Scientist: The target is the YgjP-like metallopeptidase domain-containing protein from Nitrosococcus oceani.

Target sequence: MSGSAPAGRVLLKNGYFYVNTTDFASGHIAKLMDEWYRERAAHYFAKVFAECWEKFKKNGFSKPVIKIMTMKKRWGSLSPNGTLTLNPALIKTPKACIEYVVMHELCHLQHHHHGPEFYQLLDRSLPDWMKRKHKLEMALA

Starting binder: DDDDDNYIYLIVSNAGKGKPRVLRVYRYNKKTKTLEQLYSVKPDPKNLKEAFKEAYQAAAKFR

This is the structural model for those sequences.
Amino acid sequence: MSGSAPAGRVLLKNGYFYVNTTDFASGHIAKLMDEWYRERAAHYFAKVFAECWEKFKKNGFSKPVIKIMTMKKRWGSLSPNGTLTLNPALIKTPKACIEYVVMHELCHLQHHHHGPEFYQLLDRSLPDWMKRKHKLEMALA
Amino acid sequence: DDDDDNYIYLIVSNAGKGKPRVLRVYRYNKKTKTLEQLYSVKPDPKNLKEAFKEAYQAAAKFR
């Protein structure tokens, strides 16, 4: 039977979401969709992070642990303990914007402040970062 | 208004082992997080293909 969802899952196929559940309450279905989008975002962000890390890792730092968490005033952060956090709202933006946020935070592994050396590293790592930052601002406006 | 990008279409079933006793189609507004039922049937287990065909047709009216 083409298009049927596997038991206990949400499946996207041919423009339809197939939802298998015993509970048809609207709140429960909405929760299942939210969980599907969160899992997709987590997987996608991990892939983008891995690609950016491959470009950055030659600088000799330990690979950050990635985390996804809603933040009111930030798209990303890097903790002193090496956790790189991404705002799930980034899922609404093009890949180029997500790459910008990741690379910006990775540059903080080497330079804590936004001084000339920080921007020199960012320029080398992602030469078109200004265009990507502008695109991010437009996509989330 | 022209909010097509806000809608996704859900084919929801309660199949335990692949034989649904209820099959429904909803459209879900991602912005308002609300569901609208477009179609519901208790499908004949011997003719599930026709039940899914009807479900797709019901959704197609709104897409």

All structures and binding outcomes here are computed, not measured.

In the binder's first strand, I8 packs on target F17 and Y37. What's the likely effect of I8V?

Colleague: Likely a gain in binding, so this becomes the reference. V8 keeps F17 but leaves Y37, and binder L10 now reaches target V19. The shorter side chain may let the strand settle closer.

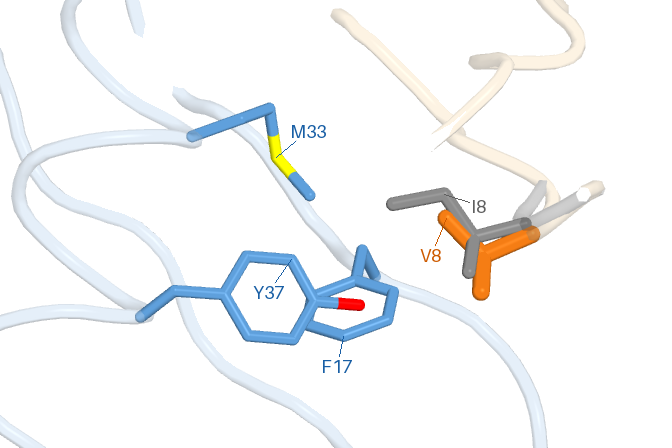
I8V near target F17, M33 and Y37, with the old side chain gray, the new one orange and target residues blue. Only one of the repeated predictions is pictured each time, with dashes for its possible hydrogen bonds; some don't hold up in repeat predictions, and the text doesn't count them.

Scientist: R24, in the binder's second strand, rests on target F24. How does R24K change binding?

Colleague: It leaves predicted binding as is, so we keep arginine. Lysine also lies against F24, and either long side chain can presumably cover the ring.

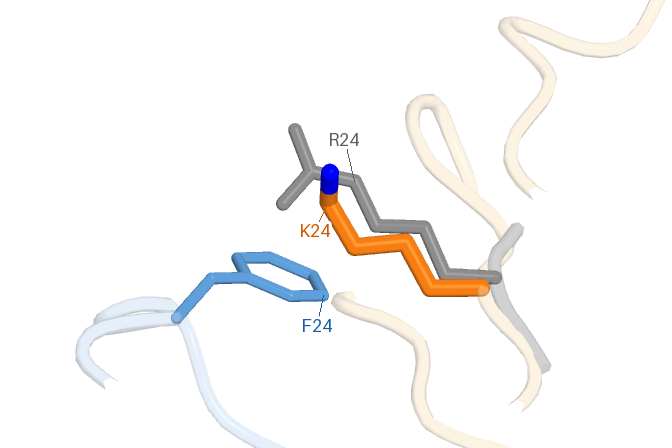
R24K beside target F24.

Scientist: Binder I11 packs on target Y16 and Y18 and pairs its backbone with F17 and V19. Loop residue A15 makes a backbone hydrogen bond to target N20. Does I11T/A15N help or harm?

Colleague: It harms predicted binding badly. The model finds no reliable pose, so neither the contacts nor this pairing can tell us which substitution is responsible.

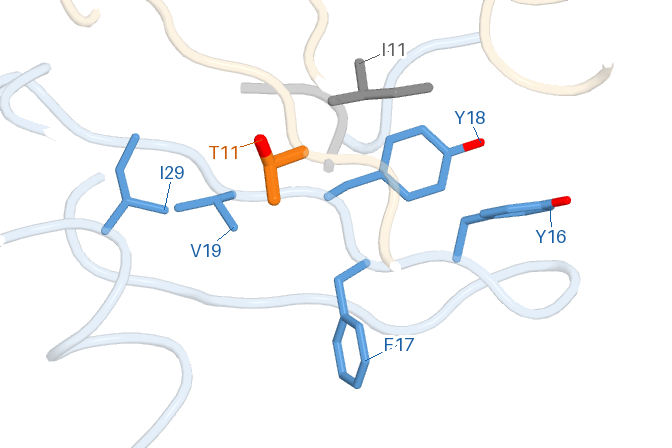
I11T with target Y16, F17, Y18, V19 and I29.

Scientist: D3 and D5, in the binder's N-terminal tail, have no lasting target contact. What would D3V/D5P do?

Colleague: Likely no real change, and the reference stands. Neither replacement engages the target, so these two charges seem dispensable.

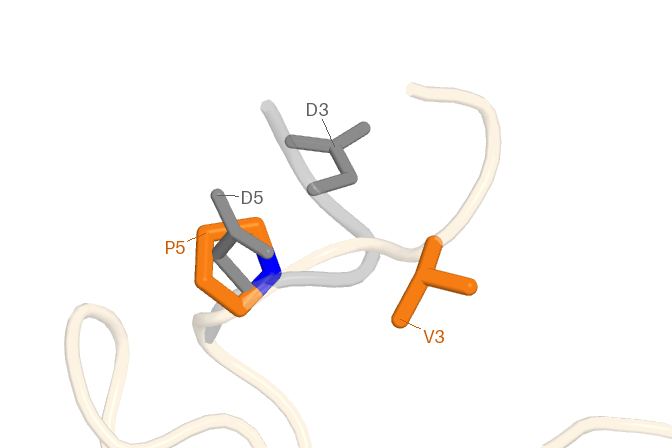
D3V/D5P, with the old binder overlaid on the new pose and no target residue close enough to draw.

Scientist: In the binder's helix, Y56 packs on target Y16 and hydrogen-bonds to Y18. Explain briefly how Y56W affects binding.

Colleague: Modelled binding stays about level, so tyrosine remains. Tryptophan still packs on Y16 and trades the Y18 bond for a backbone hydrogen bond with Y16. The larger ring apparently fits without adding much.

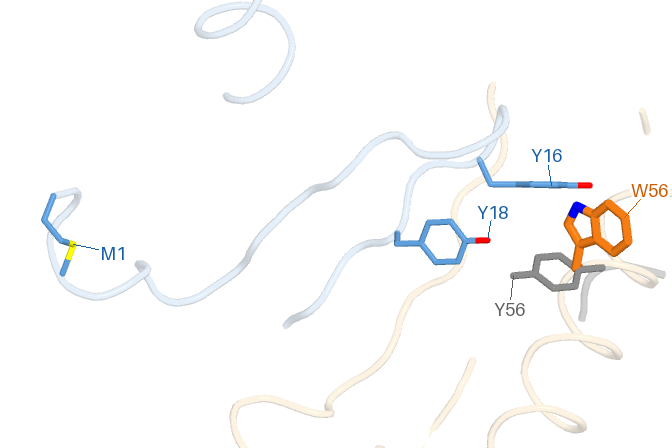
Y56W with target M1, Y16 and Y18.

Scientist: K53, on the same helix, makes no steady target contact. Tell me plainly whether K53R helps or harms.

Colleague: Neither, by the prediction, and it isn't kept. Arginine preserves the charge and likewise finds no partner.

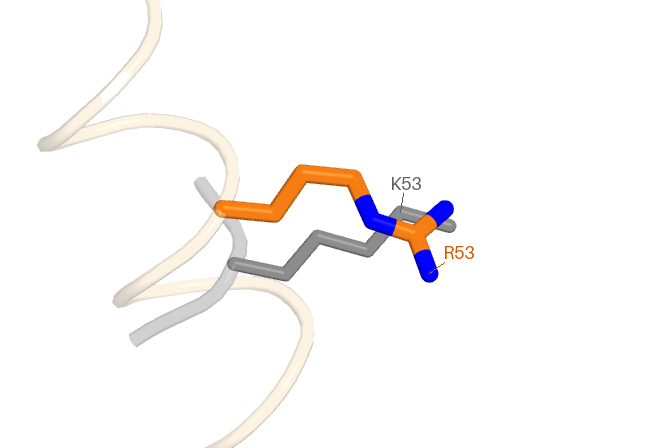
K53R, with no target residue close enough to draw.

Scientist: Neither binder loop residue K17 nor helix residue F52 holds on to the target. What should we expect from K17S/F52Y?

Colleague: Likely little difference, so the reference holds. S17 stays free and Y52 only grazes target S2 and S4, probably too lightly to matter.

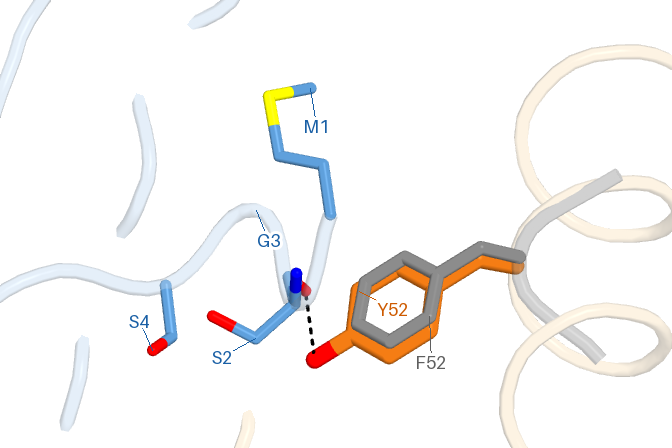
F52Y near target M1, S2, G3 and S4.

Scientist: Y26, in the binder's second strand, packs on target I29, while F52 has no stable contact. What does Y26I/F52T do to binding?

Colleague: It erodes predicted binding sharply. I26 merely brushes target I29, and T52 skims Y18. Binder A60 gains a backbone hydrogen bond with target Y16, but binder G16, V22 and Y56 lose their contacts with N20, F24 and Y18, respectively. Removing two aromatic rings may loosen both interface and fold, though their effects can't be separated.

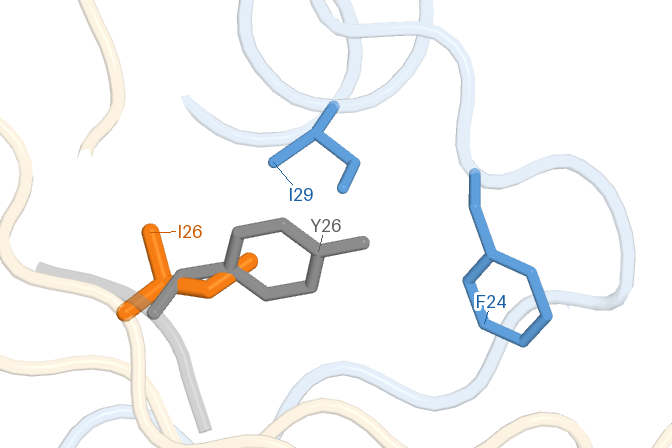
Y26I with target F24 and I29.

Scientist: Binder K49, in the helix, has no regular partner, and Y56 touches target Y16 and Y18. Is K49A/Y56F a help or a harm?

Colleague: Neither, really, in the model, so it is set aside. A49 makes no contact, and F56 packs on both tyrosines without the hydrogen bond. Together with the tryptophan mutant, that suggests a ring suffices at 56 and the hydroxyl is optional.

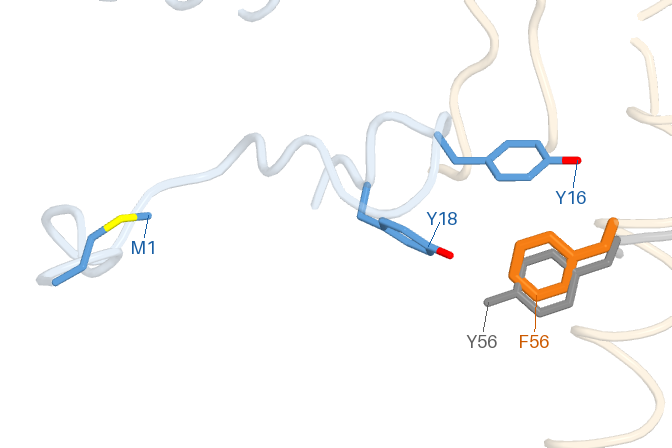
Y56F with target M1, Y16 and Y18.

Scientist: Binder I11 lies against target Y16 and Y18, and helix residue L48 has no steady contact. What's the likely effect of I11T/L48N?

Colleague: Likely a loss in binding. T11 keeps the backbone pairing and Y18 but leaves Y16. Binder A59 also loses target Y16, and binder G16 and R63 lose hydrogen bonds to N20 and G15. Threonine offers less hydrophobic surface, but asparagine could unsettle the helix, so the cause is uncertain.

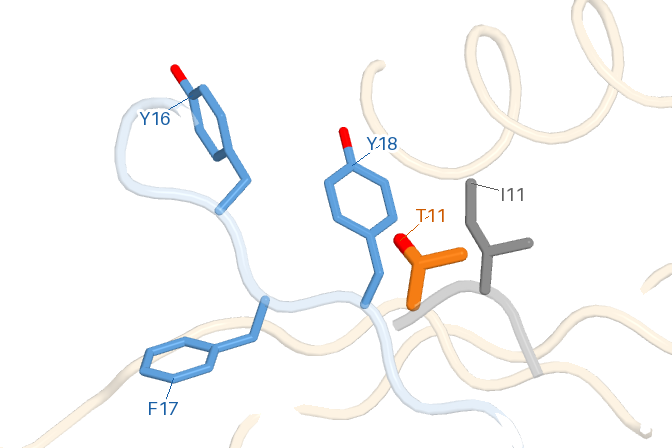
I11T with target Y16, F17 and Y18.

Scientist: In the binder's first strand, Y9 packs on target Y16 and pairs with F17, while L10 contacts F17, V19 and M33. How does Y9F/L10R alter binding?

Colleague: Predicted binding falls steeply, and no trustworthy pose emerges. Putting arginine's charge into a hydrophobic patch is the plausible cause, although Y9F isn't tested alone.

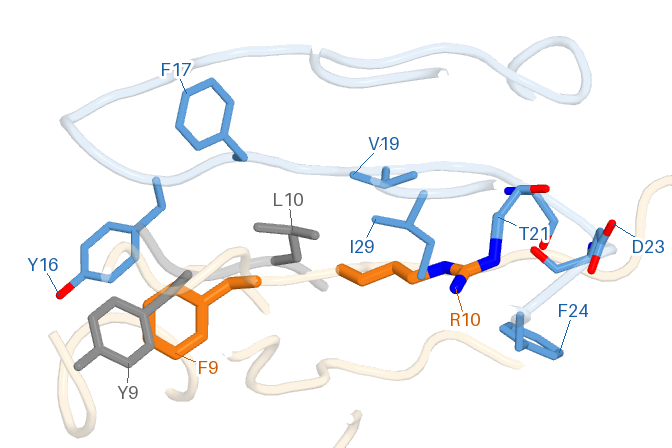
Y9F/L10R with target Y16, F17, V19, T21, D23, F24 and I29.

Scientist: V22, in a binder loop, touches target F24. Does V22I help or harm?

Colleague: Neither, as computed, so valine stays. Isoleucine meets the same ring, and its extra carbon seems to add nothing.

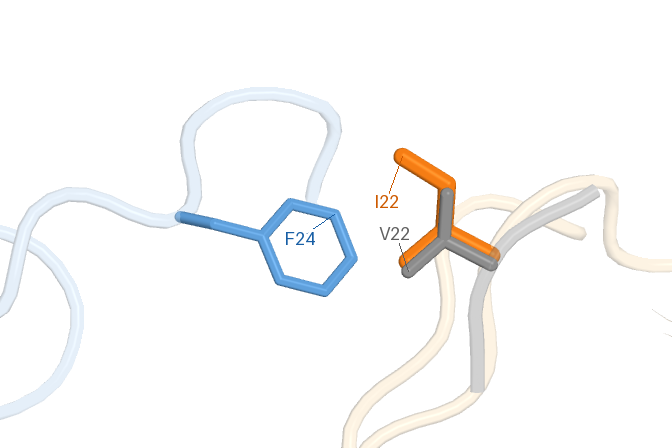
V22I beside target F24.

Scientist: Binder D5 has no fixed partner on the target. What would D5P do by itself?

Colleague: Likely no real change, and it isn't carried forward. Proline makes no contact either, consistent with a tolerant spot in the tail.

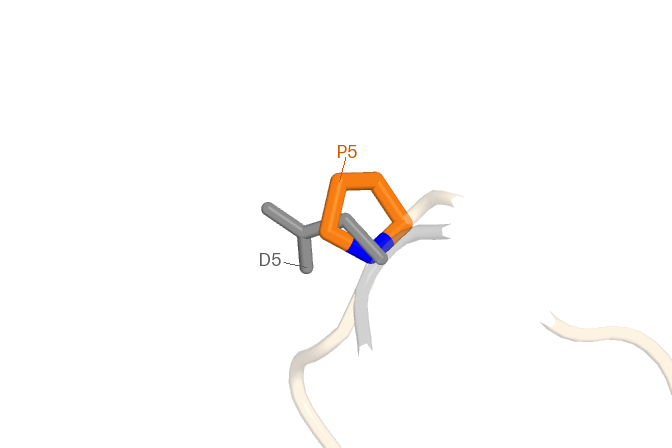
D5P, with no target residue close enough to draw.

Scientist: Binder Y9 and I11 both pack on target Y16 and supply backbone pairing. Explain how Y9E/I11R changes binding.

Colleague: It is predicted to weaken binding severely, leaving no dependable pose. Two charged side chains probably suit this aromatic face poorly, though either could dominate the loss.

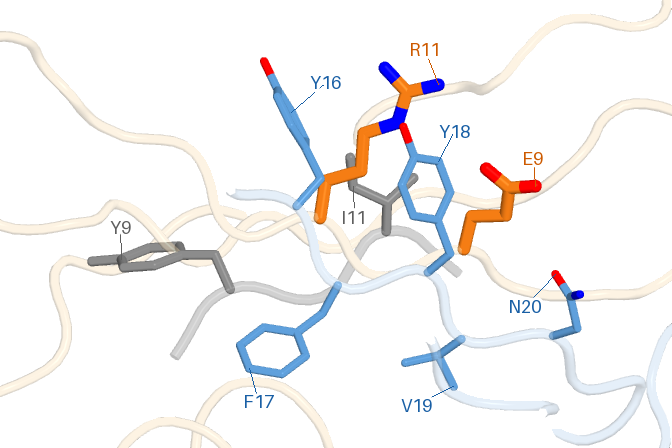
Y9E/I11R with target Y16, F17, Y18, V19 and N20.

Scientist: Binder V12 nestles among target V19, F24 and I29, and binder R24 also touches F24. Plainly, does V12Y/R24E help or harm?

Colleague: It harms greatly in the prediction, and the model can't place the binder with confidence. Tyrosine may overfill valine's niche, but the charge reversal could contribute too.

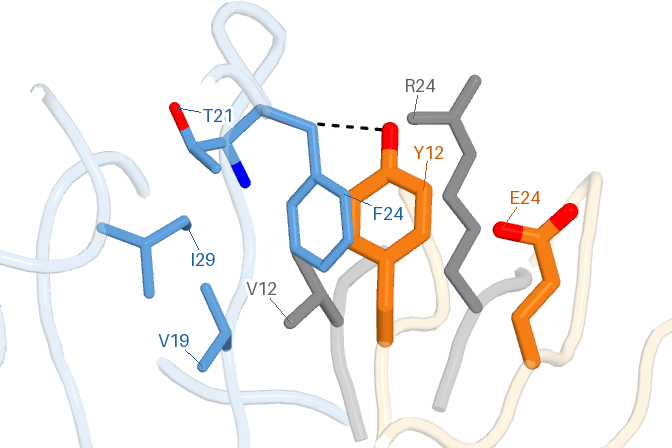
V12Y/R24E with target V19, T21, F24 and I29.

Scientist: Binder I11 covers target Y16 and Y18, and loop residue K30 leans on target Y37. What should we expect from I11T/K30L?

Colleague: Likely a gain in binding, making this the reference. The pose shifts, and L30 packs on target Y37, P88 and A89. T11 keeps the backbone pairing and both packs on and hydrogen-bonds to Y16. Binder Y7 gains a backbone hydrogen bond with target K92, K31 reaches T70, and F52 meets Y18, while binder G16, Y56 and R63 lose hydrogen bonds.

Leucine plausibly suits that nonpolar patch better than lysine, but neither substitution is isolated. I11T also appeared in two losing mutants, so its companions seem to matter.

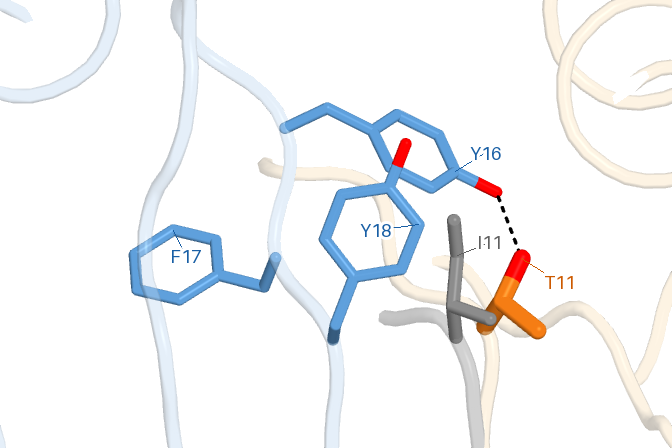
I11T with target Y16, F17 and Y18, the old binder overlaid on the new pose.

Scientist: Binder N14, ending the first strand, packs on target F24, and loop residue K31 on T70. How does N14Q/K31R affect binding?

Colleague: It boosts predicted binding and becomes the reference. Both replacements keep the same partners, and binder A15 gains target T22. Longer side chains may fit more comfortably, but the contacts explain little, and neither earns sole credit.

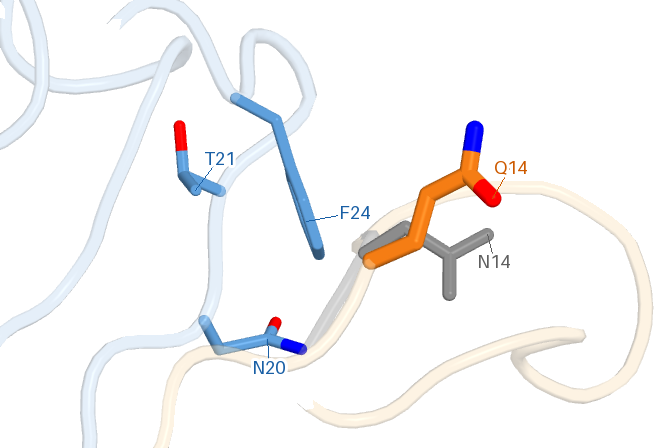
N14Q with target N20, T21 and F24.

Scientist: Binder D4 lies against target K72, and K33, in the third strand, forms a salt bridge with target D34. Does D4L/K33E help or harm?

Colleague: It harms modelled binding heavily. E33 bridges to target K92 but sits near the like-charged D34, and L4 moves to target M138. Binder N6 loses target N87 and A89, and Y7 loses K92. Repulsion and a displaced tail could both contribute.

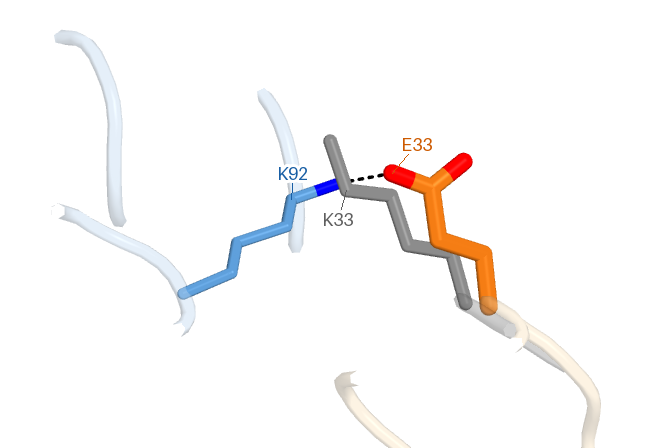
K33E with target K92, the old binder overlaid on the new pose.

Scientist: Which design comes out best overall?

Colleague: The one carrying I8V/I11T/N14Q/K30L/K31R, predicted to bind far better than the start, with a confidently modelled interface.

Its sequence is: DDDDDNYVYLTVSQAGKGKPRVLRVYRYNLRTKTLEQLYSVKPDPKNLKEAFKEAYQAAAKFR

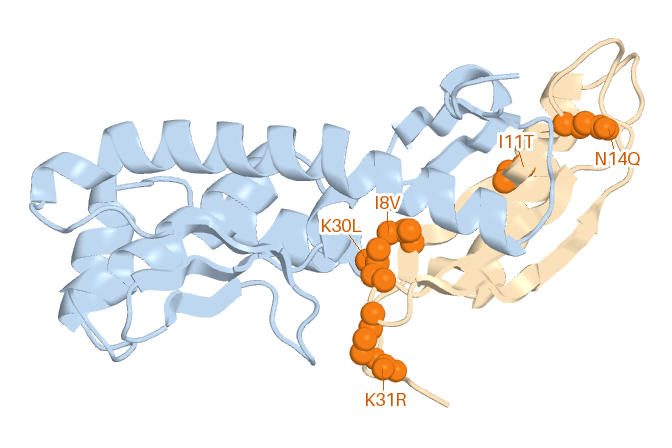
The final complex, target pale blue and binder pale orange, with side chains that differ from the start as orange spheres.

Scientist: So what does this target want from a binder?

Colleague: The predictions favor a strand whose positions 9, 11 and 13 pair with target F17, V19 and T21. Hydrophobic V8, L10 and V12 cover the patch formed by target F17, V19, F24, I29 and M33, with binder Y26 also on I29. Binder Y9 and an aromatic ring at 56 pack on target Y16, and threonine can serve at 11 alongside L30.

Further out, they favor that leucine against target Y37, P88 and A89, the Q14/R31 pair, and a positive charge at 33 facing target D34. They disfavor charges at binder 9 to 11, bulk at 12, shrinking the rings at 26 and 52, and an acid at 33, although each warning comes from paired substitutions.